Substitutions in a minibinder against a bacterial secreted protein

The target is a secreted bacterial protein, or possibly one domain of it: MQNITKIVIKLALLPLTLSFGISAQASQVPSQWYFGKWDCSIDRRPAKMQWLVVDDPQTSCSGGVCSSSSGVKVVGRFSDNGSAWVPLSKNYLRGNDFGIRYQGAEPDNWFLRYNPSTKVASGWTTWRNNKYPLQCTWRSR

The starting minibinder has 69 residues: NPFGAPAKELTPAETQALIDRAAREMLKDPDREFTPADVEVWLWENGAAGDDLNDEVDEVLRLIEEARQ

Modelled complex:
């Protein structure tokens, strides 16, 4: 008469999981002072300026094999006194000096200089060879 | 006038149609995650007016999540 009770205790050694980042990765585009939403005054009229970071995944194919990578881009837009949004693009960024391409019906080059102490950017728009004052105050991302 | 034309305001029905279209188009990429900014830029590029699209963006994201359940 054999009364063998085999208790099989499997000791599972759980591997130490690496604590490195399941959190989402930060944007591939560096954070810049002009990112976000701004309230502006253009030639004494109220206006809005926005620079939004959006996904821009890239796909490339060679020899029937495709790959894709994550990516981001920055989309700029401007609304003068409640007008329809007009695209903006960056001409240059040199520290606090920001050259902007206004891509409206009559495209032109604008300028803003940022003051980080006040969160105010000040400069000018142009139209038909005249400069008009532009001042923007940062509101939010 | 050096300054842009007035923004065209959408009716509530036109707004809802735009929201529904955004969700349909974005669902064509079934594995892609969309941020609020991705949706806001899509809506603006497709005719949404206004400076604050938060409710519209939230509804598009809700529709996408619902369809993926």
């Amino acid at each position: 008469m054999q009364n063998i009770t085999k208790i099989v205790i499997k000791l599972a050694l759980l591997p130490l999981t690496l604590s490195f980042g399941i959190s989402a990765q930060a944007s591939q585009v560096p954070s810049q002072w002009y990112f976000g939403k701004w309230d502006c005054s253009i030639d004494r009229r109220p206006a809005k300026m926005q620079w939004l970071v959006v996904d821009d995944p890239q796909t490339s194919c060679s020899g029937g094999v495709c790959s894709s990578s994550s990516g981001v881009k920055v989309v700029g837009r401007f609304s003068d006194n409640g007008s329809a949004w007009v695209p903006l693009s960056k001409n240059y960024l040199r520290g606090n000096d920001f050259g902007i391409r206004y891509q409206g019906a009559e495209p032109d080059n604008w300028f803003l200089r940022y003051n980080p102490s006040t969160k105010v950017a000040s400069g000018w728009t142009t139209w038909r060879n005249n400069k008009y004052p532009l001042q923007c105050t940062w509101r939010s991302r | 006038n050096p300054f842009g034309a007035p923004a065209k305001e959408l009716t509530p029905a036109e707004t809802q149609a735009l929201i529904d279209r955004a969700a349909r188009e974005m669902l064509k990429d079934p594995d892609r995650e969309f941020t609020p900014a991705d949706v806001e830029v899509w809506l603006w590029e497709n005719g949404a007016a206004g400076d604050d699209l938060n409710d519209e963006v939230d509804e598009v994201l809700r529709l996408i999540e619902e369809a993926r359940q």

The site is a stretch of target strands and their neighboring loops. From binder helix 2, Val41 rests on target Leu52, Val54 and Val75, while Trp44 lies against target Val75, Arg77 and Trp85. The binder's N-terminal loop pairs its Ala5 backbone with that of target Ala84, and the loop after helix 2 reaches target Lys48 and Trp85.

All structures and binding effects here are computed, not measured at the bench. Each design is made from the best one so far, called the template, and compared with it.

1. Gly4Leu adds a side chain in the N-terminal loop, where glycine only grazes target Ser83. The substitution is predicted to be tolerated, without a clear gain, and the template stays. Leu4 lies against target Asp80 and Ser83, but binder Phe3 loses its contact with target Arg45, so one contact may simply be traded for another.

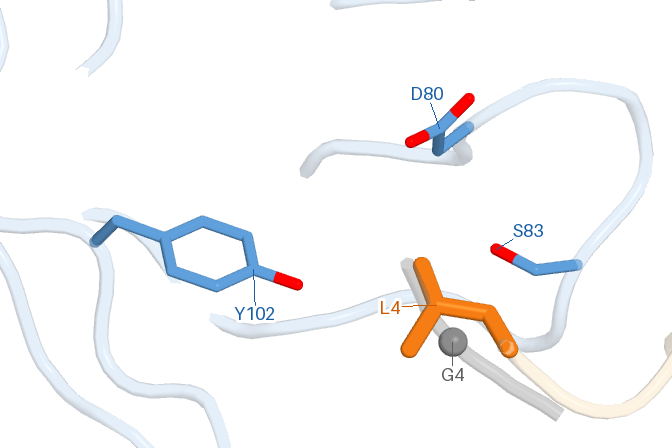
Gly4Leu, with the old residue in gray, the new side chain in orange and target Asp80, Ser83 and Tyr102 in blue. These views use one predicted model apiece and draw its polar contacts as dashes; a bond that most other predictions lack is treated as absent in the text.

2. Glu40Tyr replaces a helix 2 glutamate that forms salt bridges with target Lys37 and Arg77. This design underperforms in silico and is set aside. It cannot be placed reliably on the target, so there are no new contacts to read. A bulky, neutral ring may suit this positively charged spot less well than a flexible acid does.

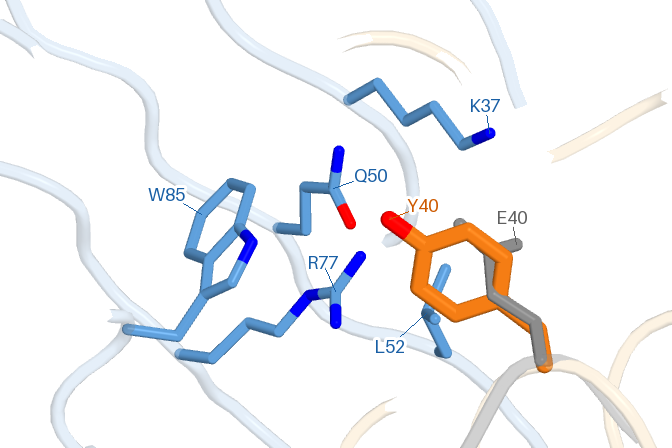
Glu40Tyr laid onto the template's pose, near target Lys37, Leu52 and Arg77.

3. Ala7Leu enlarges an N-terminal loop residue that only brushes target Gly82, Ser83 and Ala84. It outperforms the template by a wide margin in silico and is carried forward. Leu7 sits against target Ser83 and Ala84, and its backbone hydrogen-bonds to that of target Gly82, suggesting that the larger side chain settles one loop against the other. Elsewhere, binder Trp44 gains contact with target Gly76, and the binder's Ala48 backbone bonds to target Arg77. Binder Glu40 gives up both salt bridges and leans on target Leu52, so those charge pairs appear dispensable.

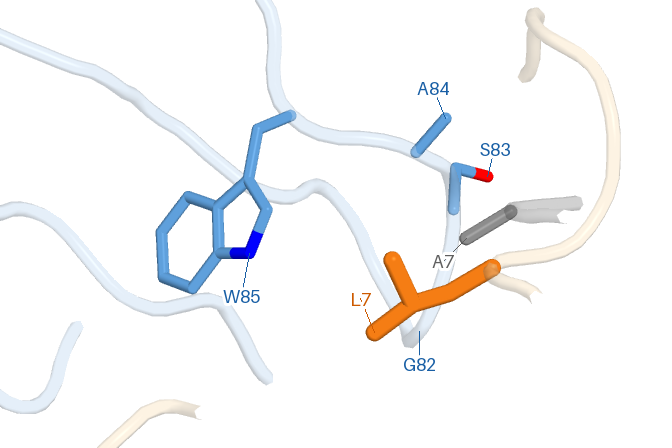
Ala7Leu beside target Gly82, Ser83, Ala84 and Trp85.

4. Leu7Gln/Ala37Ile changes both the leucine on target Ser83 and Ala84 and a helix 2 alanine that touches target Leu52. The pair is predicted to be severely damaging, and no dependable binding pose emerges. Glutamine puts a polar amide in place of a hydrophobic tip, while the branched isoleucine could crowd the helix contact. Either or both may be responsible.

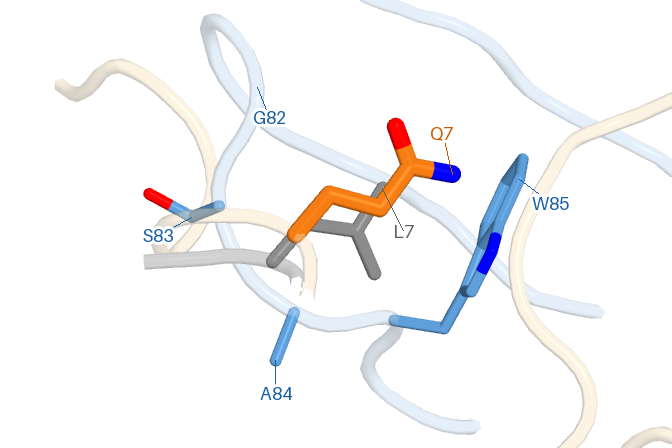
Leu7Gln laid onto the template's pose, with target Gly82, Ser83, Ala84 and Trp85.

5. Ala48Val alters the loop after helix 2, at a residue whose backbone hydrogen-bonds to target Arg77. In silico, it underperforms badly. Its position on the target is uncertain. Since the alanine works through its main chain, a reasonable guess is that a bigger side chain disturbs the loop shape needed for that bond.

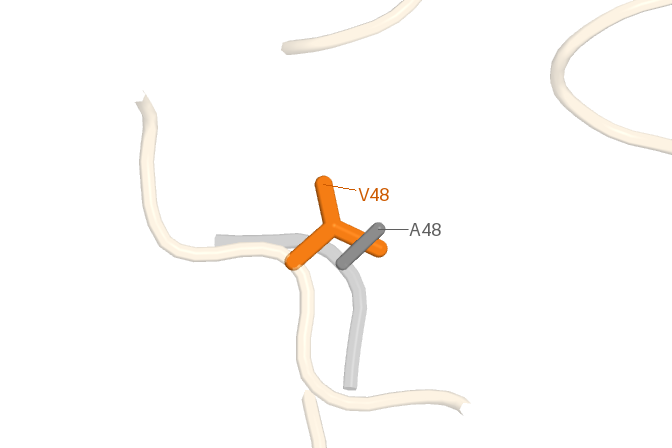
Ala48Val, with no target residue near enough to be drawn.

6. Leu7Thr changes only the leucine that lies on target Ser83 and Ala84 and bonds through its backbone to target Gly82. This substitution is predicted to be highly damaging. The modelled complex is too uncertain to assign contacts. Threonine is shorter, more polar and branched next to the backbone, so it probably cannot reproduce leucine's fit.

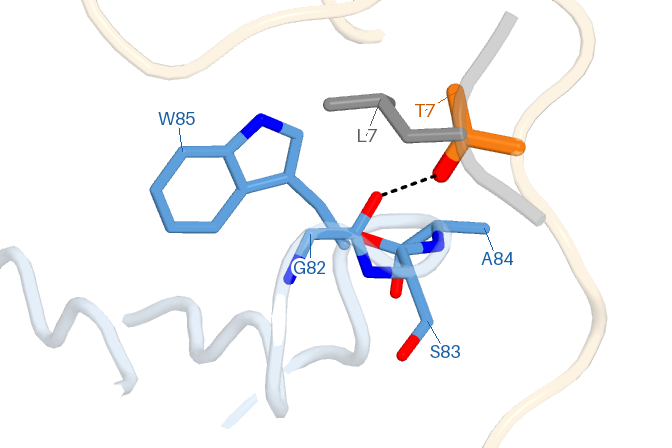
Leu7Thr with target Gly82, Ser83, Ala84 and Trp85.

7. Ala48Gln puts a long polar side chain on the residue whose backbone bonds to target Arg77. The design greatly underperforms the template in silico. Gln48 makes no lasting contact with the target, and binder Arg32 comes away from target Pro57. Valine and glutamine differ in shape and polarity but are both larger than alanine, which suggests that this position needs to stay small.

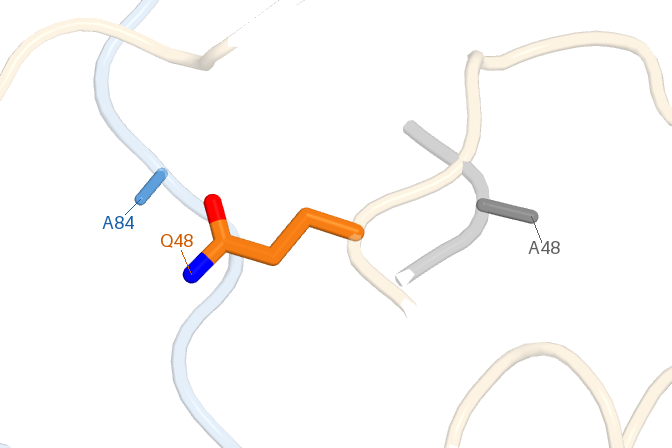
Ala48Gln near target Ala84.

8. Ala49Met lengthens the next loop residue, whose backbone hydrogen-bonds to target Trp85 in the template. It is predicted to be very damaging. Met49 keeps that bond and adds no new contact, so the contacts do not explain the drop. Possibly the longer side chain makes the loop's bound shape less favorable.

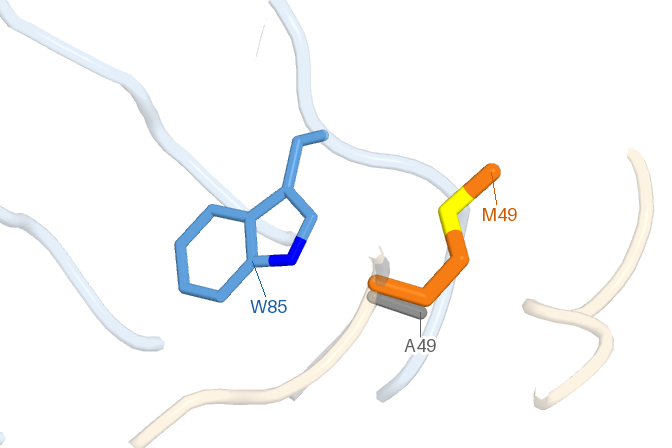
Ala49Met next to target Trp85.

9. Asp38Gln removes a charge from helix 2, where aspartate hydrogen-bonds to the backbone of target Asp55 while sitting near that residue's own negative charge. The design runs level with the template in silico and is not kept. Gln38 retains the bond, avoids the repulsion and touches target Val54. Binder Trp44 also reaches target Trp51, and binder Glu45 forms a salt bridge with target Lys73. However, binder Arg32 loses both its bond to the target Asp55 backbone and its contact with target Pro57, which may cancel the gains.

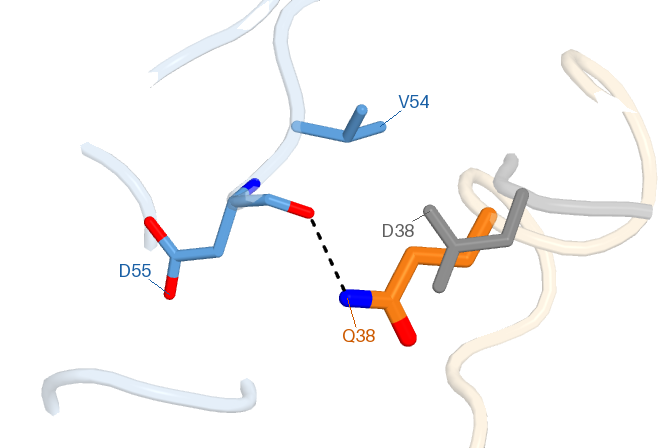
Asp38Gln alongside target Val54 and Asp55.

10. Asn1Gly strips the side chain from the binder's first residue, whose backbone hydrogen-bonds to target Arg45. The change is predicted to be tolerated, leaving the template as it is. Gly1 only skims target Arg45. A bond at a chain end, which is often mobile, probably contributes little.

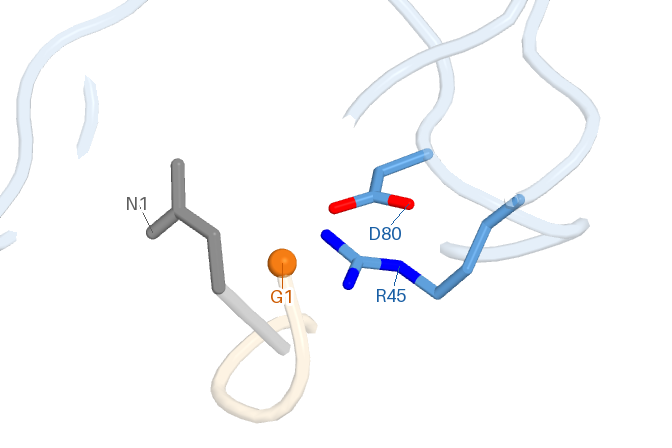
Asn1Gly near target Arg45 and Asp80, with the template laid onto the new pose.

11. Pro6Asn replaces a proline in light contact with target Gly82, Ser83 and Ala84. This design underperforms sharply in silico. Asn6 touches the same residues just as lightly, so the contacts offer no explanation. Proline restricts the backbone, and here it may hold its binder neighbors Ala5 and Leu7 in position for their main-chain bonds to the target.

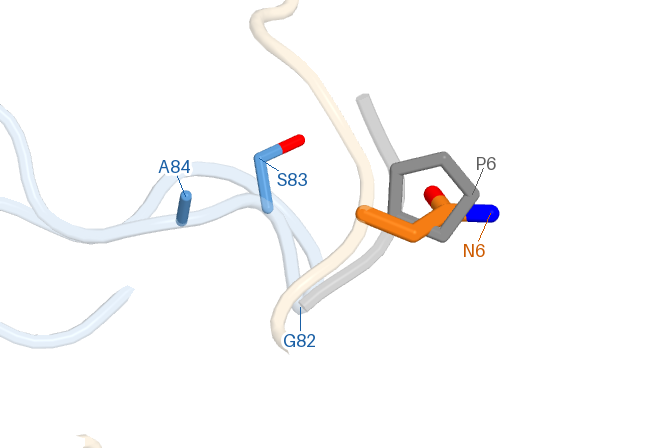
Pro6Asn facing target Gly82, Ser83 and Ala84.

12. Glu33Asp shortens an acidic residue in the loop before helix 2 that has only a glancing contact with target Ile22. The predicted effect is neutral, and the template is unchanged. Asp33 has an equally faint contact with target Asp55, as one might expect of a position at the edge of the interface.

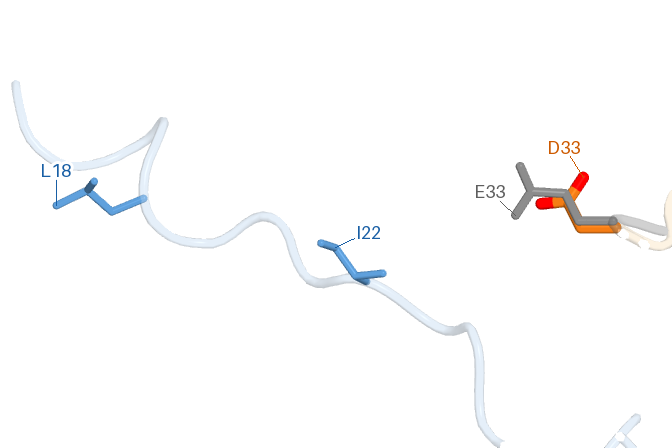
Glu33Asp with target Leu18 and Ile22.

13. Leu7Phe puts an aromatic ring in place of the leucine resting on target Ser83 and Ala84. The substitution is predicted to be strongly damaging. Phe7 nevertheless keeps both contacts and the backbone bond to target Gly82, and now presses against that glycine too, so the contacts alone do not account for the loss. Taken with alanine and threonine, the result suggests that leucine's particular size and shape matter as well as its hydrophobicity.

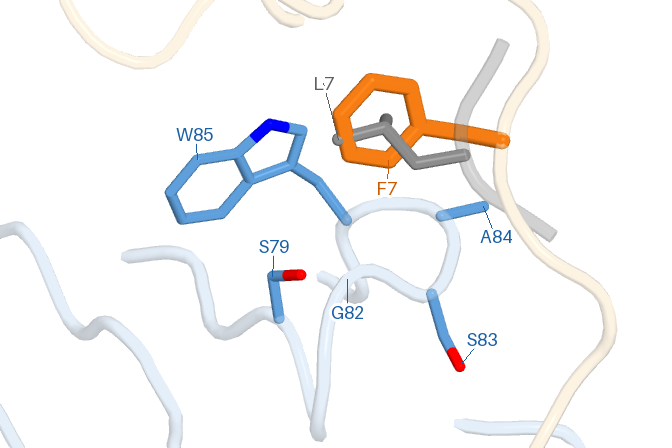
Leu7Phe among target Ser79, Gly82, Ser83, Ala84 and Trp85.

14. Glu40Lys reverses the charge of the helix 2 residue that now leans on target Leu52. The design underperforms heavily in silico and has no trustworthy pose. Although the template's glutamate no longer forms salt bridges, target Lys37 and Arg77 are still part of this surface and would plausibly repel a lysine.

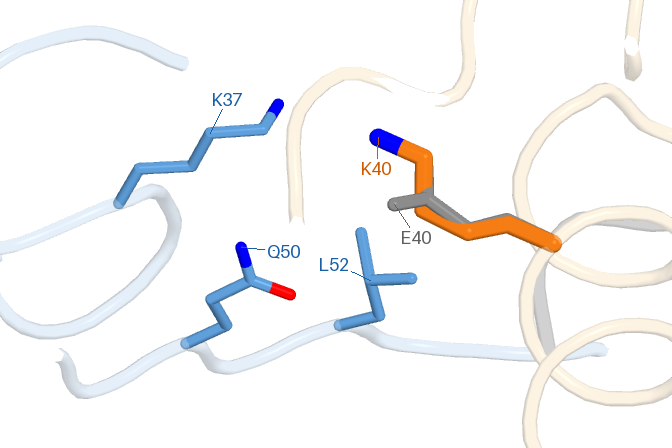
Glu40Lys laid onto the template's pose, near target Lys37, Gln50 and Leu52.

15. Gly50Ser/Asp51Glu changes adjacent residues in the loop after helix 2. The glycine backbone bonds to target Arg77, while the aspartate forms salt bridges with target Lys48 and Arg139 and bonds to target Gln50 through both backbone and side chain. The pair is predicted to be advantageous, and this design becomes the template. Both backbone bonds survive, Glu51 still lies against target Lys48, and binder Trp44 gains contact with target Trp51. Yet Glu51 lacks the salt bridges and the side-chain bond, and it approaches the like charge of target Asp39. The contacts therefore give no clear reason for the gain. The loop may sit better overall, but neither substitution can be credited alone.

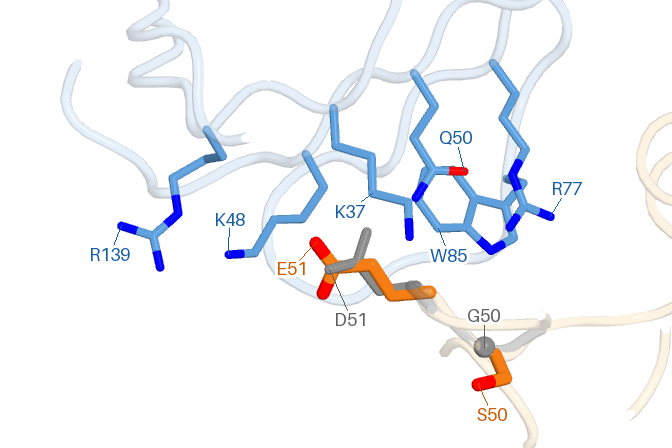
Gly50Ser/Asp51Glu with target Lys48, Gln50, Arg77, Trp85 and Arg139.

16. Glu40Asp/Ser50His shortens the acid touching target Leu52 and enlarges the serine whose backbone bonds to target Arg77. Together they are predicted to be severely damaging. The binder shifts on the target: Asp40 forms a salt bridge with target Arg77, while His50 loses the backbone bond and only grazes target Trp85. Binder Arg32 and Asp38 gain contacts with target Asp55, as does binder Trp44 with target Trp85. At the N-terminal end, binder Phe3 leaves target Asn81, and binder Leu7 loses its hold on target Gly82 and Ser83. The new contacts seem unable to make up for the loosened loops, though the blame cannot be divided between the substitutions.

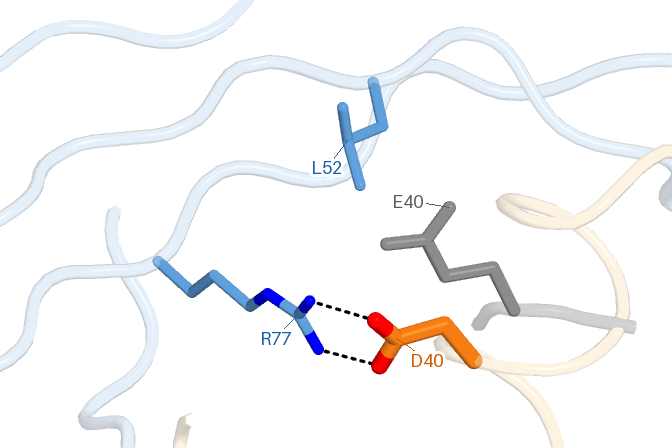
Glu40Asp beside target Leu52 and Arg77.

17. Ala37Asn places an amide on helix 2, where the template's alanine only lightly meets target Leu52, Val53 and Val54. It outperforms the template in silico and is kept. Asn37 rests on target Leu52 and hydrogen-bonds to the backbone of target Val53. A short amide is a good partner for an exposed strand backbone, which likely explains the gain. This comes even though binder Phe3 loses contact with target Arg45 and Asn81, and binder Leu7 with target Ser83.

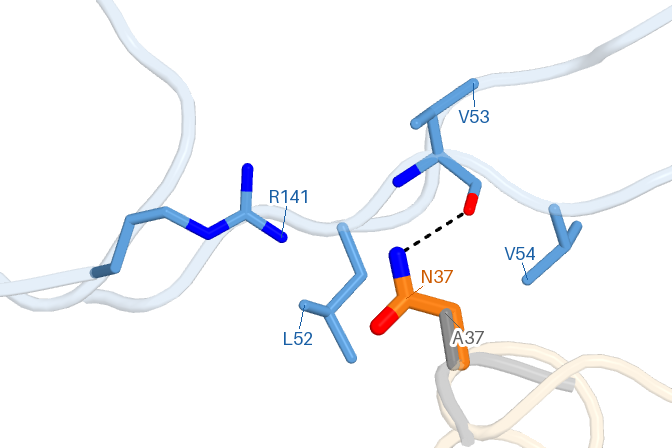
Ala37Asn with target Leu52, Val53 and Val54.

The best design overall is design 17, which carries Ala7Leu/Ala37Asn/Gly50Ser/Asp51Glu. It far outperforms the starting minibinder in silico, and its interface is modelled with confidence.

Its sequence is: NPFGAPLKELTPAETQALIDRAAREMLKDPDREFTPNDVEVWLWENGAASEDLNDEVDEVLRLIEEARQ

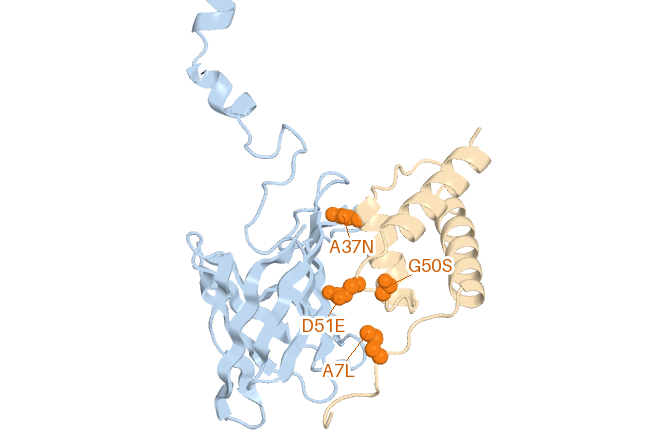
The whole final complex, with the target in pale blue, the binder in pale orange and the side chains of Ala7Leu/Ala37Asn/Gly50Ser/Asp51Glu as orange spheres.

So what does this target want? The predictions favor a hydrophobic center on binder helix 2, with Val41 and Trp44 covering the patch around target Leu52 and Val75, although neither binder residue is varied here. Beside them, they favor asparagine at binder position 37 to reach the target Val53 backbone, and glutamate over tyrosine or lysine at position 40. Binder position 38 accepts aspartate or glutamine, both of which bond to the target Asp55 backbone.

The flanking binder loops attach largely through main-chain hydrogen bonds, and the favored side chains are probably those that preserve loop shape. In the N-terminal loop, that means proline at position 6 and leucine at position 7, against target Gly82 to Trp85. After helix 2, it means alanines at positions 48 and 49 followed by the Ser50 and Glu51 pair, with backbones bonding to target Arg77, Trp85 and Gln50. In the final model, binder Glu51 also forms a salt bridge with target Arg139.

The predictions argue against extra bulk at binder positions 48 and 49, a polar or aromatic residue at 7, loss of the proline at 6 and a positive charge at 40. They also caution against judging a design by its salt bridges, since two of the predicted gains come as salt bridges are lost.